# Tuning an antibody against nitrogen regulatory protein P-II

The target, P-II from Alphaproteobacteria: MSISATQRVRIEILVDAPLVRLVVATAKEAGVTGYTLVRALGGEGAGGAWREDRVTGAADTKMIFLSVTTTEVADQLVEAFTPLLDSHRLIVWRSMVEVIRSEKF

The starting antibody Fv: VH: EVQLVESGGGLVQPGGSLRLSCAASGFDLGDYIMHWVRQAPGKGLEWVASIIVGTGTAYYADSVKGRFTISADTSKNTAYLQMNSLRAEDTAVYYCARLPLYYSSNNNKPRDYWGQGTLVTVSS VL: DIQMTQSPSSLSASVGDRVTITCRASQDVGNKLAWYQQKPGKAPKLLIYSAYYRASGVPSRFSGSRSGTDFTLTISSLQPEDFATYYCQQVDSKKIRFTFGQGTKVEIK

In silico complex, binder last:
């Protein structure tokens, strides 16, 4: 079966849970129409280990904001969060992906 | 409809304190960054403070650091500016605002929202 | 801190005139500059964002431009409703900090 594939940008933002509301609101303003929030179970970085399964406040919980969107919208979203990168330990990454769509595209 | 309404301005003596309120409607304050901007009579605009409402993280202009505290109460959908150790140069109309974060593209046209302002007069 | 130096502080013009207002940033701010319009007794209103682009509902006679750290607002043909004070405003691209220029009052001649 021949399926037309469309290139898009997958953007992911690792963020502390209290900040996720601002990330979602800003993404909508930048033109993101669909996103998924993924709860992170734990990890380790330069600041040490962290885990969701501890009894902790909301500030210790991390979320990944995930969206597959156009290059233009992804660029706007990165620009919107630039002022917060240093102050709020946002980790932002992007990749080019092919989106497989049925004959509706 | 988005609306912002400031209140709590008035006449206060130097060294006194005052708390301004910014009641928001038409959106959840917890989703945004809120700002206070002031304007002395006959003068220009001066940024005063900002808060990331979700985290409570606050930022201040050097002219007000240590004297002013910005805060928000999401259950009342209201932002606040606590002003202590007031000086004559703090006399101004105080606006609360919701301003866009991004300024890099013409893809979506951003919208600013401002209250009507509340006057604070610091005078003996 | 980033300083914004706005000039002129005031100008007088007639309906139909071309008006140019300048802001200089004390350091490179990229395109993170906005222009606001304020009429007496009213809150400011966003006019230009990202140095170049008109906000929603802003007439095409308003345009913004940039050369390095110098930013310009141009009104190509001044209208009666354009008599106001104009401010440039900068957002620090690396932290939450806002700076306004001193303002330019545009008065009827």
């Amino acid at each position: 079966m021949s399926i037309s594939a469309t290139q898009r940008v997958r953007i992911e933002i690792l963020v502390d849970a209290p900040l996720v509301r601002l990330v979602v609101a800003t993404a909508k303003e930048a033109g993101v129409t669909g996103y998924t929030l993924v709860r992170a179970l734990g990890g380790e970085g330069a600041g040490g280990a962290w885990r969701e399964d501890r009894v902790t406040g909301a500030a210790d919980t991390k979320m990944i904001f995930l969206s597959v969107t156009t290059t233009e919208v992804a660029d706007q979203l990165v620009e919107a969060f630039t002022p917060l990168l240093d102050s709020h330990r946002l980790i932002v990454w992007r990749s080019m992906v092919e989106v497989i769509r049925s004959e509706k595209f | 409809e988005v609306q912002l309404v400031e209140s709590g301005g008035g006449l206060v003596q130097p060294g006194g304190s005052l708390r301004l309120s910014c009641a928001a409607s038409g959106f959840d304050l917890g989703d945004y960054i809120m700002h206070w901007v002031r304007q002395a009579p006959g003068k220009g605009l001066e940024w005063v403070a900002s808060i990331i409402v979700g985290t409570g993280t606050a930022y201040y202009a050097d002219s007000v650091k240590g004297r002013f505290t910005i805060s928000a109460d999401t259950s009342k959908n209201t932002a606040y500016l606590q002003m202590n150790s007031l000086r004559a140069e703090d006399t101004a109309v105080y606006y609360c605002a919701r301003l866009p974060l991004y300024y890099s593209s013409n893809n979506n046209k951003p919208r600013d929202y401002w209250g009507q302002g509340t006057l604070v007069t610091v005078s003996s | 801190d980033i300083q914004m130096t706005q000039s002129p502080s005031s100008l007088s013009a007639s309906v139909g005139d071309r008006v140019t207002i300048t802001c200089r940033a004390s350091q490179d701010v990229g395109n993170k500059l906005a222009w606001y319009q304020q009429k007496p007794g009213k809150a400011p209103k966003l006019l230009i964002y990202s140095a170049y682009y008109r906000a929603s509902g802003v007439p095409s006679r308003f345009s913004g431009s940039r050369s390095g750290t110098d930013f310009t607002l141009t009104i190509s043909s001044l209208q009666p409703e354009d008599f106001a004070t104009y401010y440039c405003q900068q957002v620090d691209s690396k932290k939450i900090r806002f700076t306004f220029g001193q303002g330019t009052k545009v008065e009827i001649k």

The site is mostly helical, with greasy target residues such as Leu22, Pro83 and Leu84 among charged ones such as Arg21, Glu29 and Glu79.

All structures and binding effects here are computed, not measured. Numbering is sequential along each chain. Each design is built on and compared with the reference, the best design so far.

## Design 1: heavy Asp31 to Tyr

Problem: What happens when a ring replaces this CDR-H1 acid?

Solution: The change is predicted to strengthen binding. Asp31 forms a salt bridge with target Arg21, whereas Tyr31 lies against both Arg21 and Ala25. The broader contact seems to outweigh the lost charge pair. This becomes the reference.

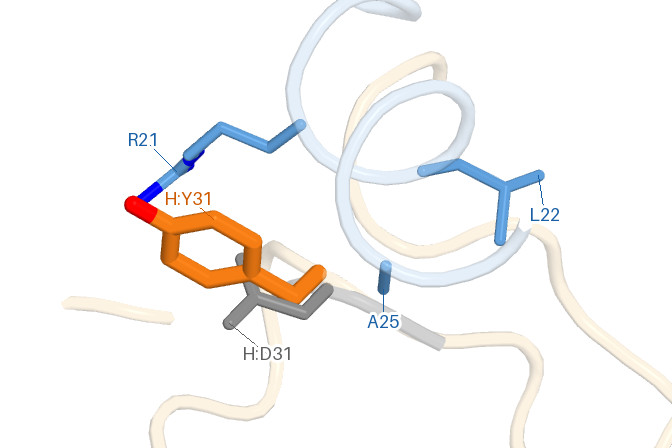
Heavy Asp31 to Tyr beside target Arg21, Leu22 and Ala25, with the old side chain gray, the new orange and the target blue. The close-ups each come from a single predicted structure, whose polar contacts are dashed; the discussion ignores those that don't recur across predictions.

## Design 2: heavy Thr57 to Asn and Ser105 to Arg, light Lys32 to Arg and Asp92 to Ser

Problem: How does a more positive binder fare?

Solution: It ranks higher, and all four changes carry forward. Heavy Arg105 pairs with target Glu72 and grips Gln76, which serine only grazes. Light Arg32 binds target Glu79 through side chain and backbone and rests on Pro83. Light Ser92 brushes that proline, while heavy position 57 loses its hydrogen bond to target His88. Charge matching plausibly helps, though this design cannot apportion credit.

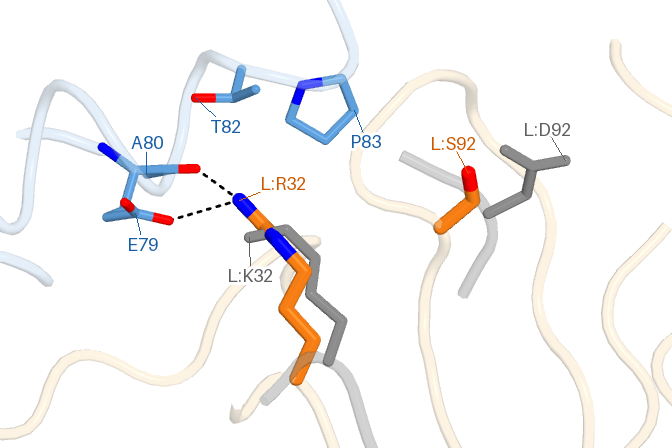
Light Lys32 to Arg and Asp92 to Ser near target Glu79 and Pro83.

## Design 3: heavy Thr55 to Asp

Problem: Does an acid suit this CDR-H2 position?

Solution: The change is predicted to be neutral and is not kept. Thr55 sits against target Pro18 and Leu19, while Asp55 instead pairs with target Arg89. The salt bridge apparently just offsets the lost packing.

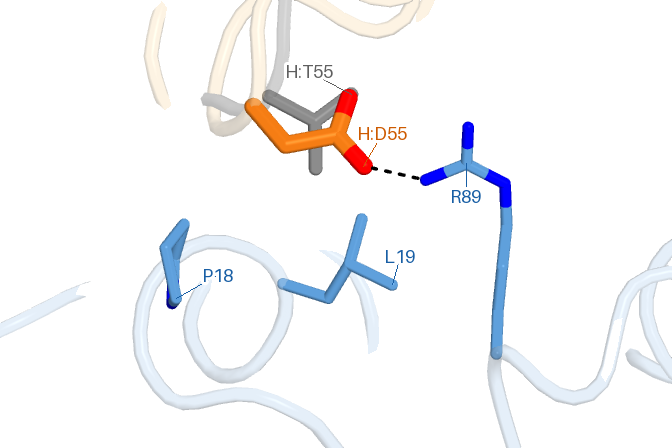
Heavy Thr55 to Asp with target Pro18, Leu19 and Arg89.

## Design 4: heavy Arg105 to Ser

Problem: What does restoring serine in CDR-H3 do?

Solution: This design is expected to be a weaker binder. Serine hydrogen-bonds to target Gln76 but cannot replace the salt bridge to Glu72, and heavy Leu101 slips off target Pro83 and Leu84. Arginine's reach and charge appear useful, so it stays.

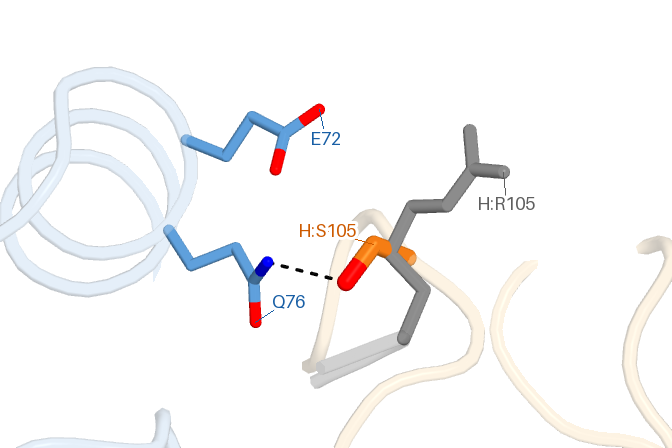
Heavy Arg105 to Ser with target Glu72 and Gln76.

## Design 5: heavy Asp28 to Asn, Tyr32 to Arg, Pro100 to Val and Tyr102 to Arg

Problem: Can CDR-H1 and CDR-H3 take these changes together?

Solution: The design comes out far behind in the prediction, with no reliable binding pose. In the reference, Asp28 pairs with target Arg21, Tyr32 covers Ala25, Pro100 grazes Glu29, and Tyr102 spans Gln76, Glu79 and Ala80. No single change can be blamed.

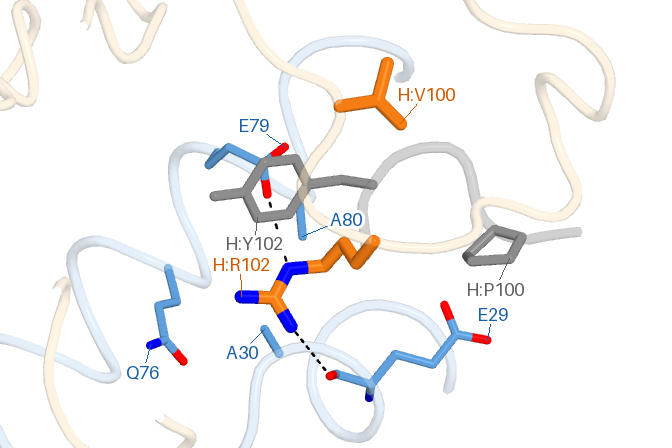
Heavy Tyr102 to Arg and Pro100 to Val near target Glu29, Gln76 and Glu79.

## Design 6: heavy Asn107 to Pro, light Ser93 to Leu

Problem: Do less polar residues suit the two CDR3 loops?

Solution: The pair ranks lower. Pro107 loses asparagine's contact with target Glu29, and Leu93, like serine, only skims target Thr82 and Pro83. Heavy Leu101 also leaves that proline, so the added grease seems to buy no packing.

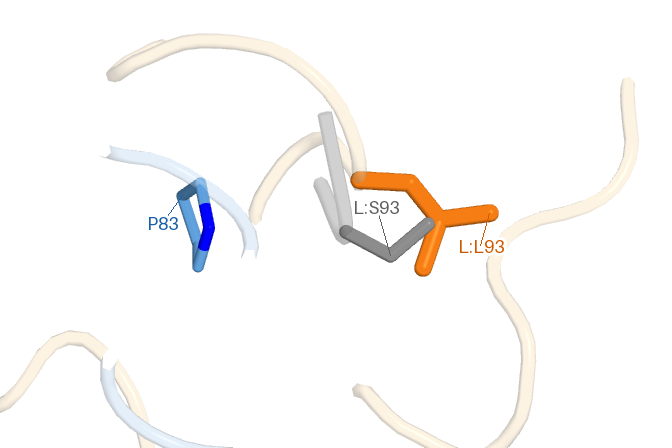
Light Ser93 to Leu beside target Pro83.

## Design 7: heavy Thr55 to Asp and Lys109 to Leu

Problem: What if Asp55 comes with a CDR-H3 change?

Solution: Together they are predicted to be beneficial, giving a new reference. Asp55 again trades target Pro18 and Leu19 for Arg89. Since that alone ranks level, Leu109 probably contributes, but neither it nor the lysine holds a target contact, so the contacts leave the gain unexplained.

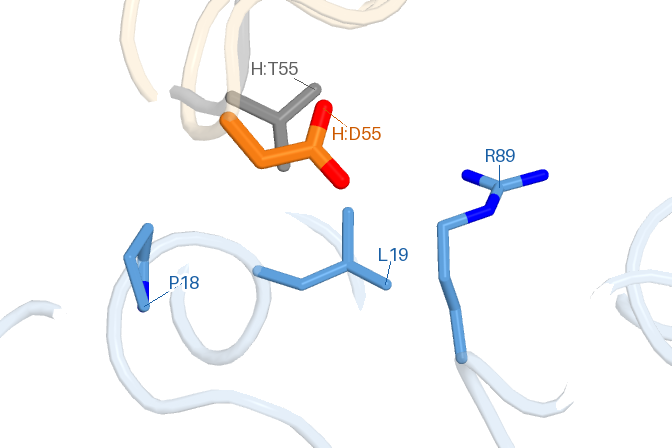
Heavy Thr55 to Asp among target Pro18, Leu19 and Arg89.

## Design 8: heavy Ile52 to Pro, Asn57 to Thr and Tyr102 to Asn, light Ile96 to Phe

Problem: How does reshaping three loops play out?

Solution: The design ranks far lower, and its placement on the target is uncertain. Ile52 and Asn57 make only glancing contacts in the reference, but Tyr102 covers target Gln76, Glu79 and Ala80, and light Ile96 meets Leu84. Disturbed packing or a proline-distorted loop could be responsible.

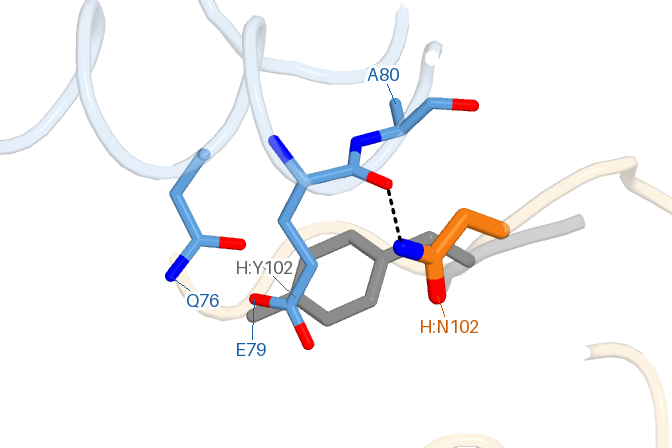
Heavy Tyr102 to Asn with target Gln76, Glu79 and Ala80.

## Design 9: heavy Leu101 to Gly

Problem: What follows from removing this CDR-H3 side chain?

Solution: The change is predicted to weaken binding greatly. Leu101 nestles against target Pro83 and Leu84. Glycine offers a backbone hydrogen bond to target Glu29, and heavy Tyr103 gains contacts, but these apparently cannot replace the hydrophobic fit.

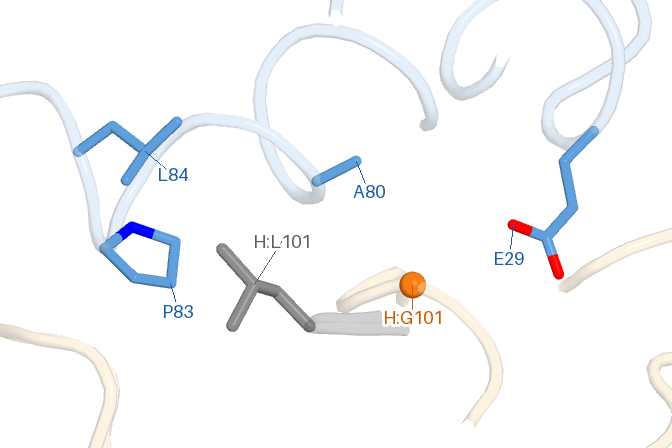
Heavy Leu101 to Gly with target Glu29, Pro83 and Leu84.

## Design 10: heavy Tyr32 to Glu and Ser104 to Val, light Ser92 to Pro and Ser93 to Gly

Problem: What comes of exchanging a tyrosine and three serines?

Solution: The result is expected to be a much weaker binder. Val104 extends from target Ala30 to Glu29 and Gln76, Pro92 settles on target Pro83, and Gly93 stays peripheral. However, Glu32 abandons target Ala25 and heavy Leu101 loses Pro83, losses that may outweigh the gains.

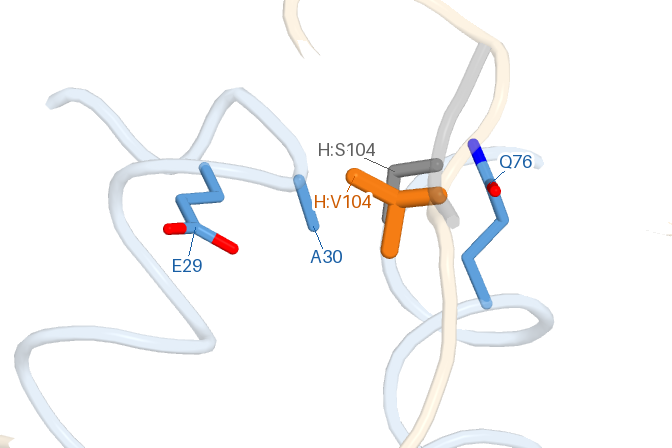
Heavy Ser104 to Val with target Glu29, Ala30 and Gln76.

## Design 11: heavy Asp28 to Arg and Asn107 to Ala

Problem: How does a CDR-H1 charge reversal fare alongside a trimmed CDR-H3 residue?

Solution: The pair is predicted to be strongly deleterious. Arg28 loses the salt bridge to target Arg21 and may repel it. Ala107 gives up only a faint touch on target Glu29, making the reversal the likelier cause, though it is not tested alone.

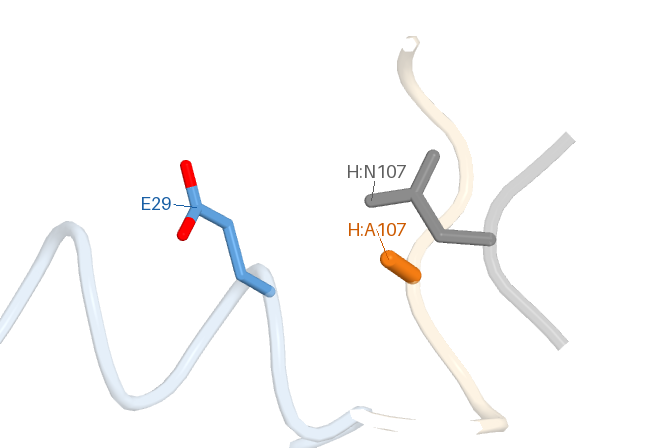
Heavy Asn107 to Ala near target Glu29.

## Design 12: heavy Ile33 to Val, Asn57 to Tyr, Tyr59 to Glu and Tyr102 to Arg

Problem: What does altering all three heavy loops do?

Solution: It puts the design far behind in the prediction. Val33 keeps target Leu22, and Tyr57 finds Ser87 and His88. But Glu59 loses the hydrogen bond to target Arg89, and Arg102 retains only Ala80. Heavy Leu101's packing and light Arg32's salt bridge also vanish, suggesting a broadly loosened interface.

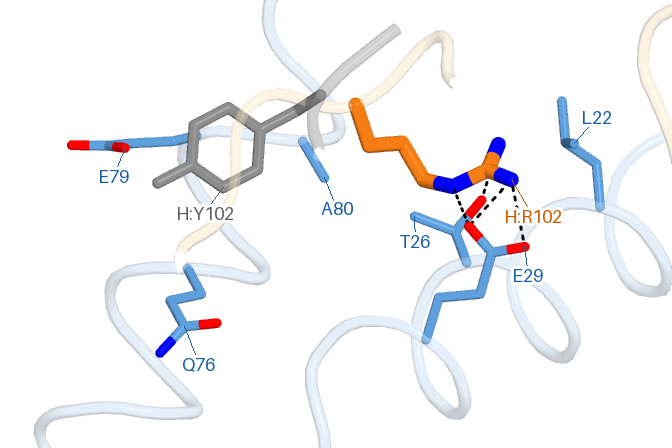
Heavy Tyr102 to Arg with target Gln76, Glu79 and Ala80.

## Design 13: heavy Gly54 to Asn, Pro100 to Glu and Ser104 to Glu, light Ser93 to Ala

Problem: Can CDR-H3 carry two more acids amid these changes?

Solution: This design ranks much lower and yields no trustworthy pose. Reference residues Pro100 and Ser104 lie by target Glu29 and Ala30, so glutamates there might be repelled. Gly54 and light Ser93 barely reach the target, but their replacements could also matter.

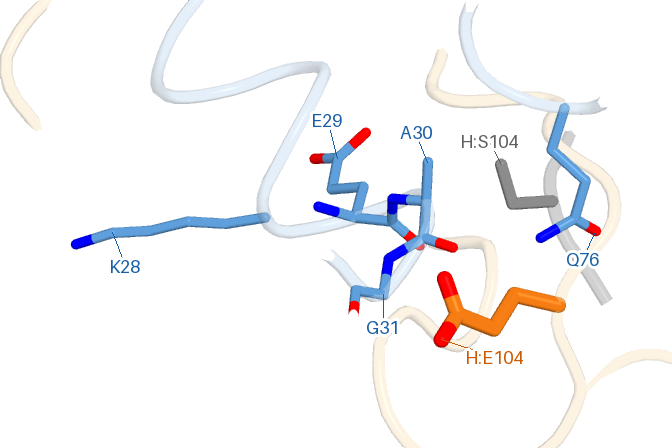
Heavy Ser104 to Glu, laid onto the reference pose, near target Glu29 and Ala30.

## Design 14: heavy Tyr32 to Met

Problem: Can a flexible hydrophobe stand in for this CDR-H1 ring?

Solution: Methionine is predicted to weaken binding sharply. Tyr32 presses on target Ala25, whereas Met32 only brushes Ala25 and Leu22. The flat ring's shape seems important, consistent with the designs carrying Arg or Glu here.

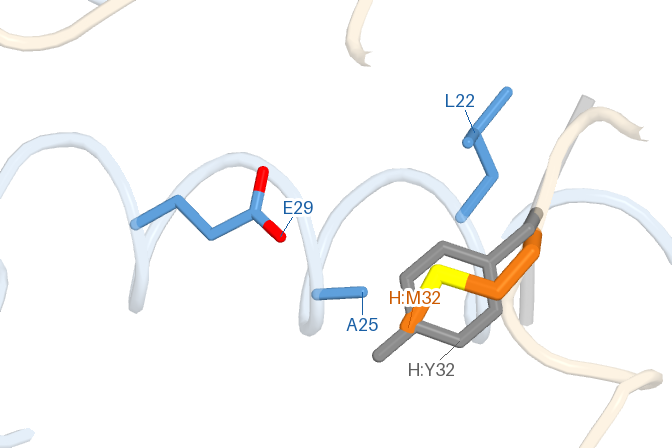
Heavy Tyr32 to Met with target Leu22, Ala25 and Glu29.

## Design 15: heavy Tyr59 to Asp

Problem: How does a second CDR-H2 aspartate fare?

Solution: It comes out behind in the prediction. Tyr59 hydrogen-bonds to target Arg89, but Asp59, like Glu59 earlier, makes no lasting contact. Light Ile96 also leaves target Leu84. Opposite charge probably helps little without tyrosine's reach.

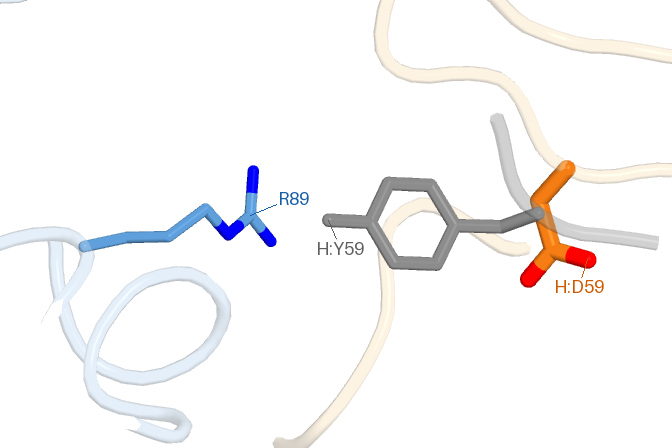
Heavy Tyr59 to Asp near target Arg89.

## Design 16: heavy Tyr31 to Asp

Problem: What does the original acid do in this background?

Solution: The reversion ranks lower. The salt bridge to target Arg21 returns, but packing on Arg21 and Ala25 goes, again suggesting that coverage matters more here.

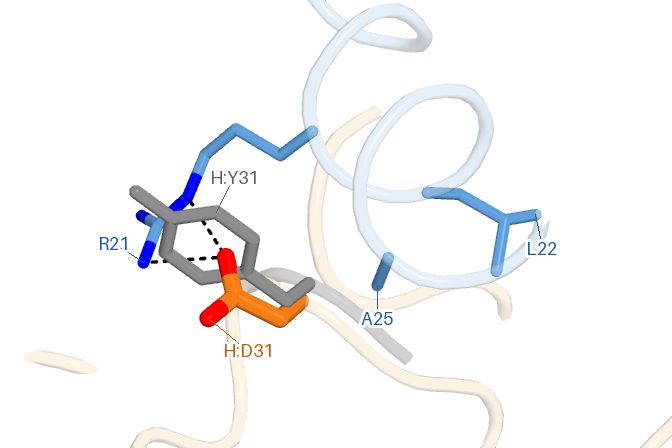
Heavy Tyr31 to Asp beside target Arg21, Leu22 and Ala25.

## What this target wants

Design 7 is best overall and is expected to be a much stronger binder than the start. It carries heavy Tyr31, Asp55, Asn57, Arg105 and Leu109, plus light Arg32 and Ser92.

Its sequence: VH: EVQLVESGGGLVQPGGSLRLSCAASGFDLGYYIMHWVRQAPGKGLEWVASIIVGDGNAYYADSVKGRFTISADTSKNTAYLQMNSLRAEDTAVYYCARLPLYYSRNNNLPRDYWGQGTLVTVSS VL: DIQMTQSPSSLSASVGDRVTITCRASQDVGNRLAWYQQKPGKAPKLLIYSAYYRASGVPSRFSGSRSGTDFTLTISSLQPEDFATYYCQQVSSKKIRFTFGQGTKVEIK

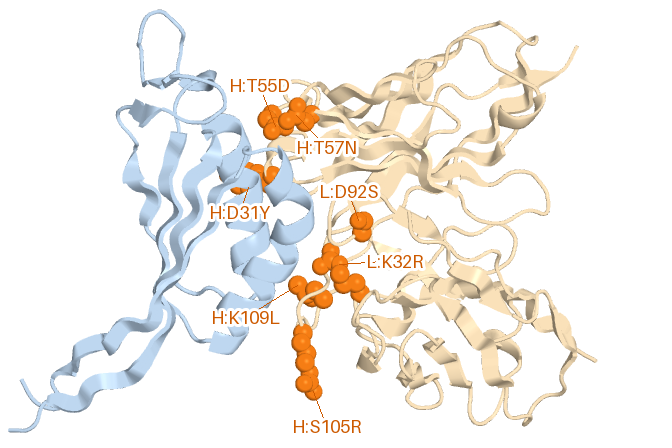
The final complex, target pale blue and binder pale orange, with changed side chains as orange spheres.

The predictions favor rings at heavy 31 and 32 over target Ala25, leucine at heavy 101 against Pro83 and Leu84, and tyrosine at heavy 59 reaching Arg89. Heavy Ile33, heavy Tyr102 and light Ile96 add packing, though none is tested alone.

Around this core, they favor arginine at heavy 105 by target Gln76. Heavy Asp28 and Asp55 pair with target Arg21 and Arg89, and light Arg32 with Glu79. The predictions argue against shrinking the hydrophobic core or trading its tyrosines for charges and, more tentatively, against placing like charges near target Arg21 or Glu29.